Substitutions in a minibinder against an M48 family metallopeptidase

The target was an M48 family metallopeptidase from Caldilineaceae.

Target sequence: MNGTRDELRGAKPDIDALVAQWADRLHVQVKRVQIRSMRSKWGSISTAGVLTLADDILRLPPDLAEYIVVHELMHLRYPDHRRGWRVSMGMVLPDWRERDFRLRNFQTVSTT

Starting minibinder sequence: MRRRSIAHLIELMKEAEEKMEKYLEEFLEEPDGGEPIDPDELAHFLNVLFRYQAREALEKWERQ

The two are predicted to dock like this:
Amino acid sequence: MNGTRDELRGAKPDIDALVAQWADRLHVQVKRVQIRSMRSKWGSISTAGVLTLADDILRLPPDLAEYIVVHELMHLRYPDHRRGWRVSMGMVLPDWRERDFRLRNFQTVSTT
Amino acid sequence: MRRRSIAHLIELMKEAEEKMEKYLEEFLEEPDGGEPIDPDELAHFLNVLFRYQAREALEKWERQ
């Protein structure tokens, strides 16, 4: 495979494994995982199950990368951040609020 | 123990029911900007929760 960037060569399997593990635990199906250069957000998921992650997700502490994945996959069950999303996040990732706070603070210019 | 039993699975499902009660209580108490609880949202939450807890119980049972 010659289309993969060097920075993603060794890390894509780790991301695929993380996504596969959480998709299984959450009982959701991910059609495809794609990595893109993104500046306004860390990830998104389509209703068809295409998970898109920012290419610099690998520069995050692993628990923040984990939070981003769980956050996006949960949107396959809950399209918003209302009661169902929040309680379900707490069930599967009890410290998700702390991770969310750290992620927001991590998005300073120090990572660019 | 080398052998899985149906009685053991039933015990694990009872434990799962206790967890479901915990998270149902959290759902009912979770603030949502003063919005009343939508019955369809509650039903959806219970379905997602039940599937998750049942899967966890079966996985524990299969590992025993």

All structures and binding effects described here were predicted by computation, not measured in a laboratory.

1. The binder mutant Glu30Asp/Tyr52Asn underperformed the starting design by a wide margin in silico. In the binder's loop, Asp30 kept the salt bridges to target Arg86 and Arg97, but lost the packing on Arg86 and Val87 and the backbone hydrogen bond to Arg83. In the second helix, Tyr52 had rested on target Arg25, Met91 and Val92, whereas Asn52 lay only against His27. Either shortened side chain could have been responsible.

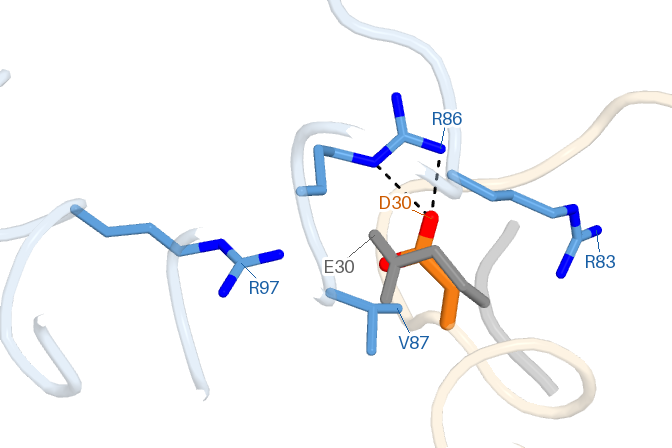
Glu30Asp beside target Arg83, Arg86, Val87 and Arg97, with the old side chain in gray, the new one in orange and target residues in blue. In every panel, a dashed line is a polar contact in that particular model; the discussion ignores those that don't recur across predictions.

2. Met20Gln, in the binder's first helix, lowered computed binding sharply relative to the starting design, which remained the working design. Neither residue held a lasting contact with the target, and the loss of packing between binder Asp32 and target Arg82 hardly explained the result. Methionine may have helped hold the binder's own helices together.

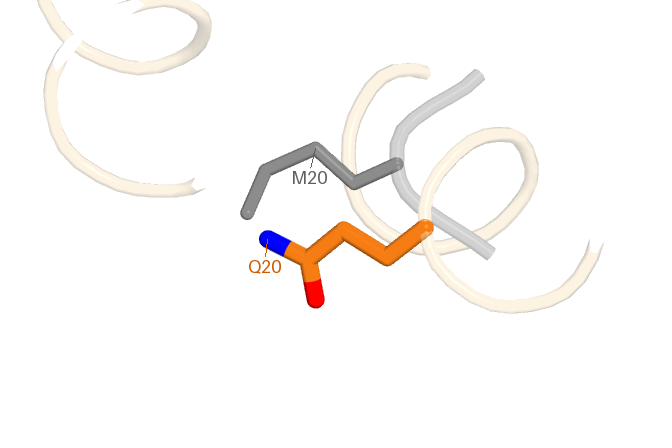
Met20Gln, with no target residue near enough to be drawn.

3. Pro31Leu/Arg51Lys was expected to be a much weaker binder. Leu31 packed on target Arg83, but the loop gave up its backbone hydrogen bonds from position 31 to target Arg86 and from Glu30 to Arg83. In the second helix, Arg51 had only grazed target His27, and Lys51 found no stable partner. Proline's rigidity may have shaped the loop, although that substitution was not tested alone.

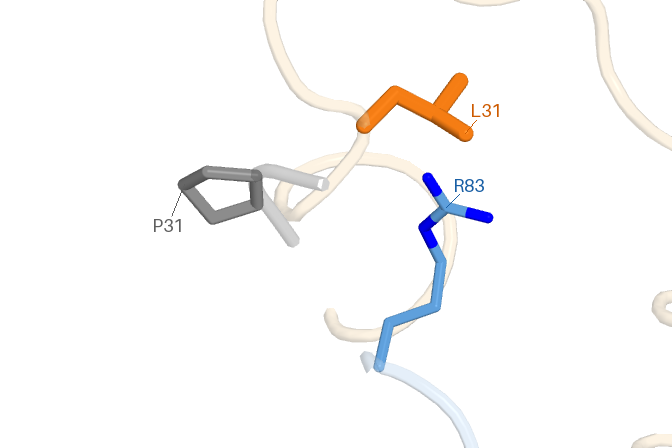
Pro31Leu near target Arg83, with the old binder superimposed on the new pose.

4. With Glu41Ile in the second helix, computed binding went down. A salt bridge to target Arg82 was exchanged for packing on Tyr78, and neighbouring binder His44 lost its hold on target Arg77 and Tyr78. New hydrogen bonds from binder Asn47 and Arg51 apparently did not compensate, suggesting that a polar side chain suited this charged surroundings better.

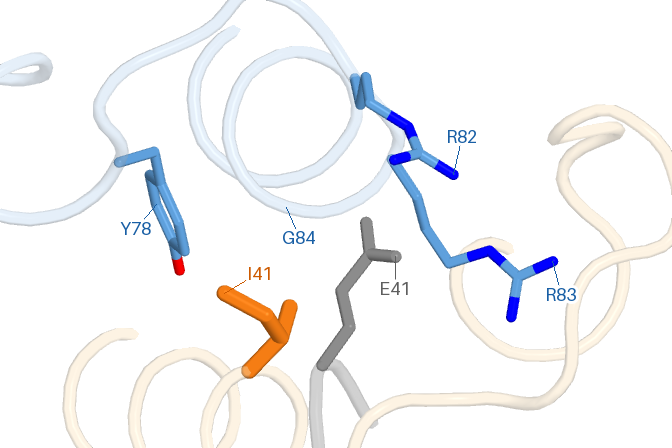
Glu41Ile with target Tyr78, Arg82, Arg83 and Gly84.

5. Phe27Pro fared far worse than the working design in silico. The aromatic ring had lain on target Arg83 and Gly84, where glycine's lack of a side chain leaves room for a flat group. The mutant could not be placed reliably on the target. Proline removed the ring and probably also disturbed the binder's first helix.

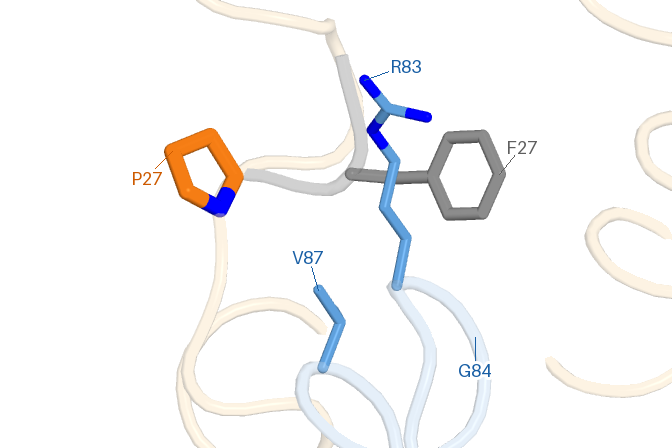
Phe27Pro near target Arg83, Gly84 and Val87, with the mutant superimposed on the earlier design's pose.

6. Arg51Met left computed binding essentially unchanged and was not carried forward. Methionine packed on target His27 and Arg77, where arginine had scarcely reached His27. Binder Tyr52 gained contacts with target Leu26 and His27, while binder Arg55 lost its salt bridge to Asp24. Position 51 thus seemed not to require a positive charge.

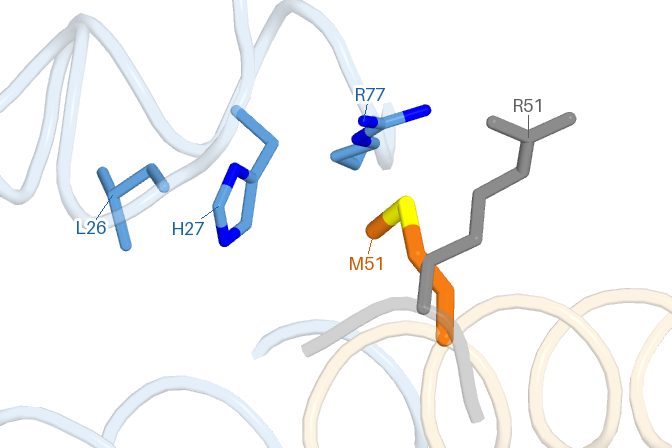
Arg51Met with target Leu26, His27 and Arg77.

7. For Glu26Gln/Glu30Arg, computed binding fell steeply, and no dependable arrangement of the complex emerged. Glu26, in the first helix, had packed on target Val87, and Glu30 had paired with target Arg86 and Arg97. Removing both acids and introducing a positive charge opposite these arginines plausibly caused repulsion, though the two effects could not be separated.

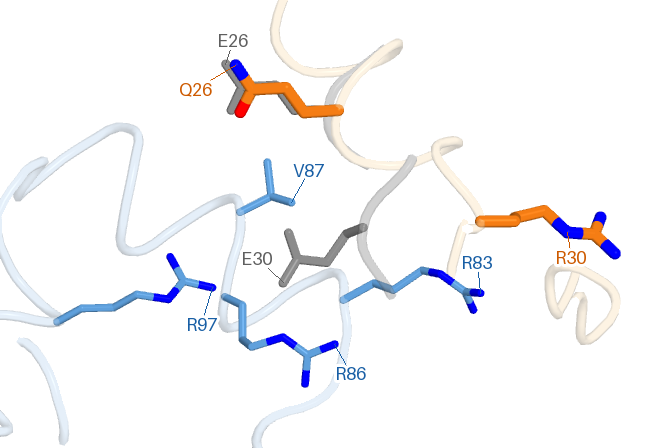
Glu30Arg and Glu26Gln with target Arg83, Arg86, Val87 and Arg97, the mutant overlaid on the earlier design's pose.

8. Tyr23Ile/Arg55Tyr underperformed heavily in silico. In the first helix, Ile23 still reached target Met91 but no longer Val87. In the second, Tyr55 packed on target His27 without arginine's hydrogen bond to it or salt bridge to Asp24. Binder Leu49 also parted from target Met91, and Tyr52 from Val92, so a loosened hydrophobic patch was a possible cause, to which either substitution might have contributed.

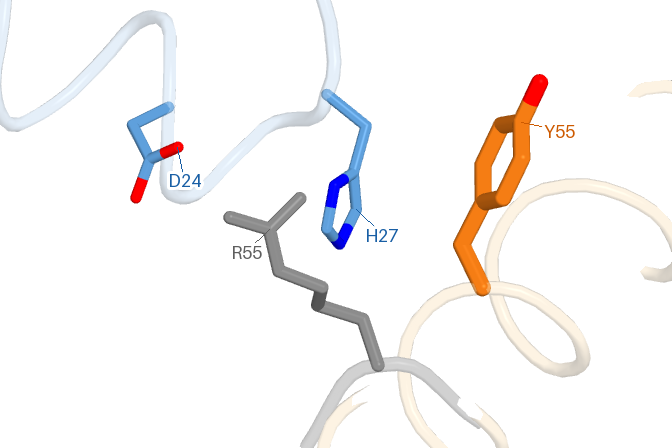
Arg55Tyr with target Asp24 and His27.

9. The mutant Phe45Tyr/Arg51Leu was expected to bind far more weakly than the working design. Phe45, in the second helix, had packed on target Val87, while Arg51 had been marginal to the interface. The mutant's position on the target was uncertain. Since methionine had been tolerated at 51, suspicion fell on the hydroxyl added at a nonpolar contact, but leucine could not be excluded.

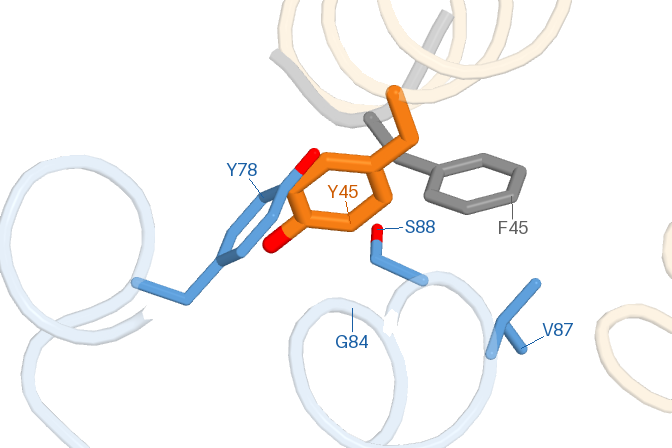
Phe45Tyr with target Tyr78, Gly84, Val87 and Ser88.

10. Phe45Ile alone produced a large drop in computed binding. The phenylalanine's contact with target Val87 could not be compared with that of isoleucine, because this mutant also lacked a trustworthy binding mode. Isoleucine is hydrophobic but shorter and branched, so the site appeared to depend on the shape of the ring as well as its nonpolar character.

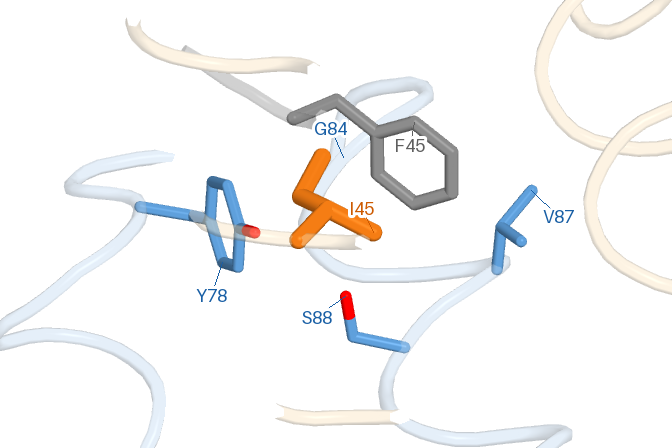
Phe45Ile with target Tyr78, Gly84, Val87 and Ser88.

11. Glu30Pro was expected to be a far weaker binder. Proline merely brushed target Arg83, forfeiting the salt bridges to Arg86 and Arg97, the backbone hydrogen bond to Arg83 and the packing on Val87. Binder Asp32 also came away from target Arg82. Consistent with the mutants carrying aspartate and arginine here, glutamate seemed to supply the charge, reach and backbone geometry that the loop needed.

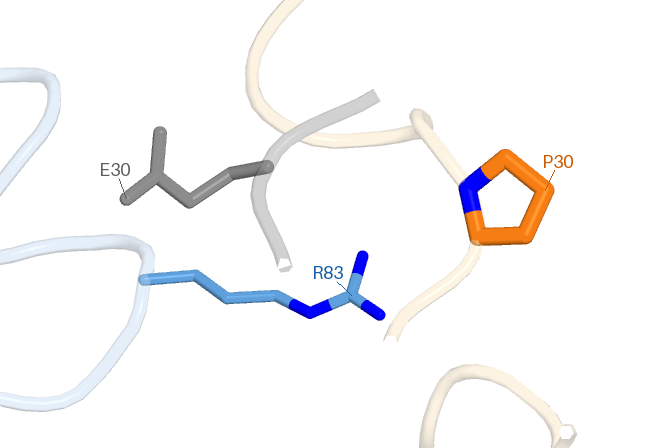
Glu30Pro near target Arg83, with the old binder superimposed on the new pose.

12. Arg55Ser outperformed the working design in silico and replaced it. Serine, in the second helix, still hydrogen-bonded to target His27, although the packing on that residue and the salt bridge to Asp24 were lost. Elsewhere, binder Phe27 gained packing on target Val87, Arg51 on His27 and Gln53 on Met91. A small side chain may have let the binder settle more favorably, which would also fit the result with the bulky tyrosine.

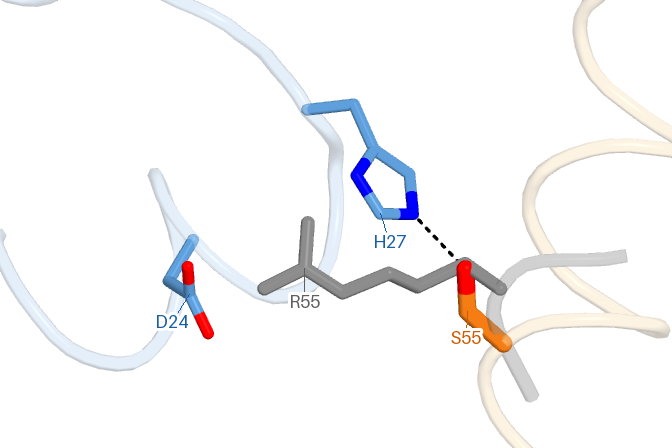
Arg55Ser with target Asp24 and His27.

13. Ile37Val made no appreciable difference to computed binding, and the Arg55Ser design was retained. Both side chains sat in the binder's loop at the very edge of contact with target Arg83, so removing one carbon probably altered little at the interface.

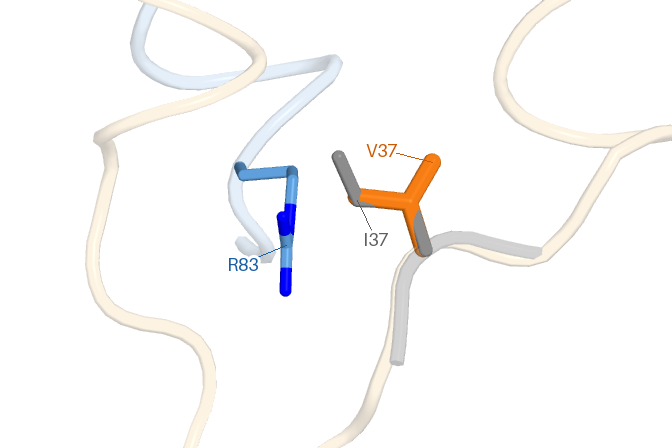
Ile37Val with target Arg83.

14. Computed binding went down with Gln53Phe. Like glutamine, phenylalanine packed on target Met91 from the second helix. However, binder Ser55 lost its hydrogen bond to target His27, Tyr52 its hydrogen bond to Arg25, and Phe27 its packing on Val87. Despite some gains elsewhere, the larger ring may have shifted the binder unfavorably.

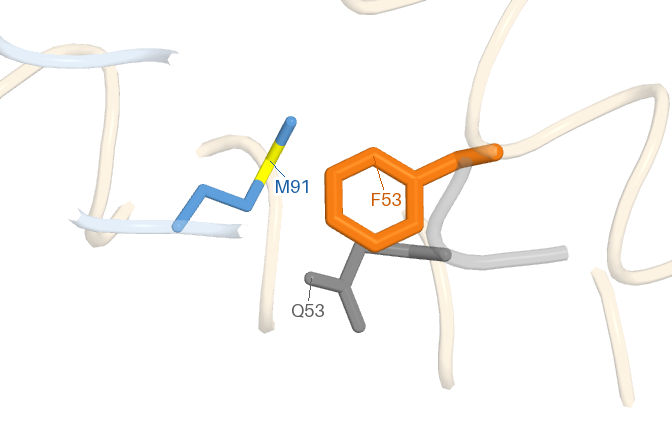
Gln53Phe with target Met91.

15. Glu35Asn/His44Ile was expected to be a stronger binder and became the working design, with Ser55 kept. In the loop, Asn35 formed a backbone hydrogen bond to target Arg83, which Glu35 had by then only skimmed, and binder Glu30 regained its own to that residue. In the second helix, Ile44 traded histidine's hydrogen bond to the target Arg77 backbone for packing on both Arg77 and Tyr78, whose aliphatic stem and ring suit a nonpolar partner. These gains apparently outweighed the lost salt bridges from binder Asp32 to Arg83 and Glu41 to Arg82, but neither substitution could be credited separately.

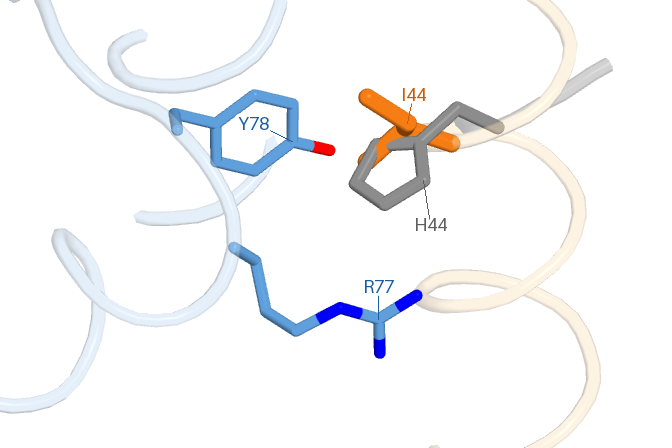
His44Ile with target Arg77 and Tyr78.

16. Arg51Ala/Glu56Lys underperformed the new working design in silico. Ala51 still packed on target His27 but lacked the backbone hydrogen bond seen with arginine. Further along the second helix, Glu56 had formed a salt bridge with target Arg25, whereas Lys56 made no persistent contact. Hydrogen bonds from binder Tyr52 to Arg25 and Asn47 to Arg77 also disappeared. The charge reversal was a plausible cause, though it was not isolated.

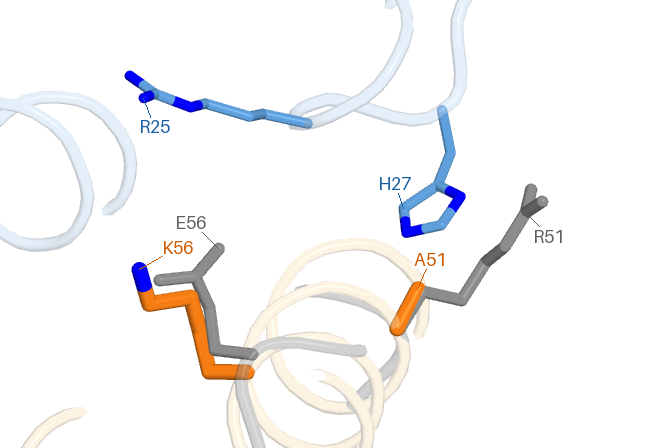
Arg51Ala and Glu56Lys with target Arg25 and His27.

17. With Phe27Leu/Gln53Ile, computed binding declined. Leu27 reached only target Arg83, where phenylalanine had also covered Gly84 and Val87, while Ile53 continued to pack on Met91. Binder Glu30 lost its backbone hydrogen bond to Arg83, and Glu56 its salt bridge to Arg25. Both positions had responded poorly to other substitutions, so either could have contributed.

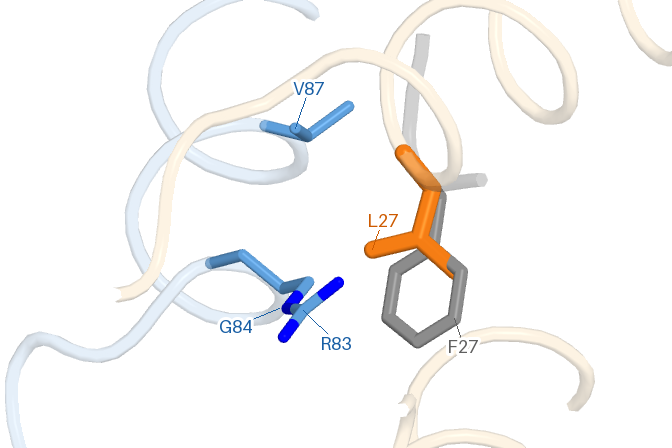
Phe27Leu with target Arg83, Gly84 and Val87.

The best design overall was Glu35Asn/His44Ile/Arg55Ser. It was expected to be a much stronger binder than the starting design, and its interface was modelled with confidence.

Final minibinder sequence: MRRRSIAHLIELMKEAEEKMEKYLEEFLEEPDGGNPIDPDELAIFLNVLFRYQASEALEKWERQ

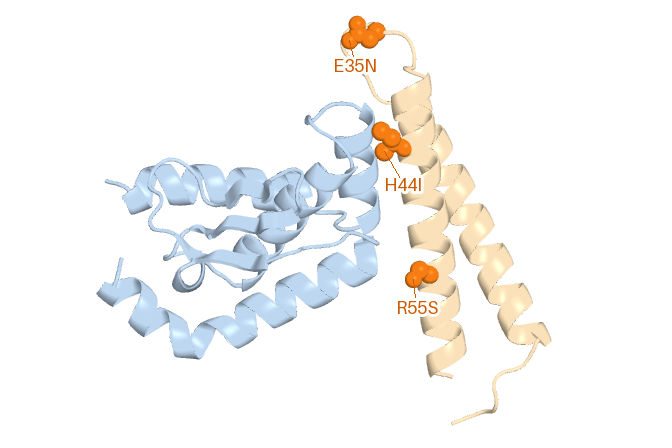
The whole final complex, with the target in pale blue, the binder in pale orange and side chains differing from the start as orange spheres.

The predictions favored a binder that met the target's arginines with an acidic loop. Binder Glu30 paired with target Arg86 and Arg97, and Asp32 with Arg82, while backbone hydrogen bonds linked positions 30, 31 and 35 to Arg83 and Arg86. On the second helix, Glu56 faced target Arg25. The hydrophobic part of the interface favored phenylalanine at binder positions 27 and 45, against target Gly84 and Val87, with Tyr23, Leu49, Tyr52 and Gln53 gathered around Met91. Binder Ile44 and Val48 offered nonpolar surface to target Arg77 and Tyr78, although Ile44 was only assessed together with Asn35. Near target His27, a small polar residue was preferred at binder position 55.

The predictions disfavored proline at binder positions 27 and 30, isoleucine at 41 or 45, phenylalanine at 53 and glutamine at 20, even though Met20 lay outside the interface. Paired substitutions argued more tentatively against positive charge at 30 or 56, against smaller residues at 23, 27, 30 or 52, and against replacing Pro31. Only valine at 37 and methionine at 51 were accepted with little change in computed binding.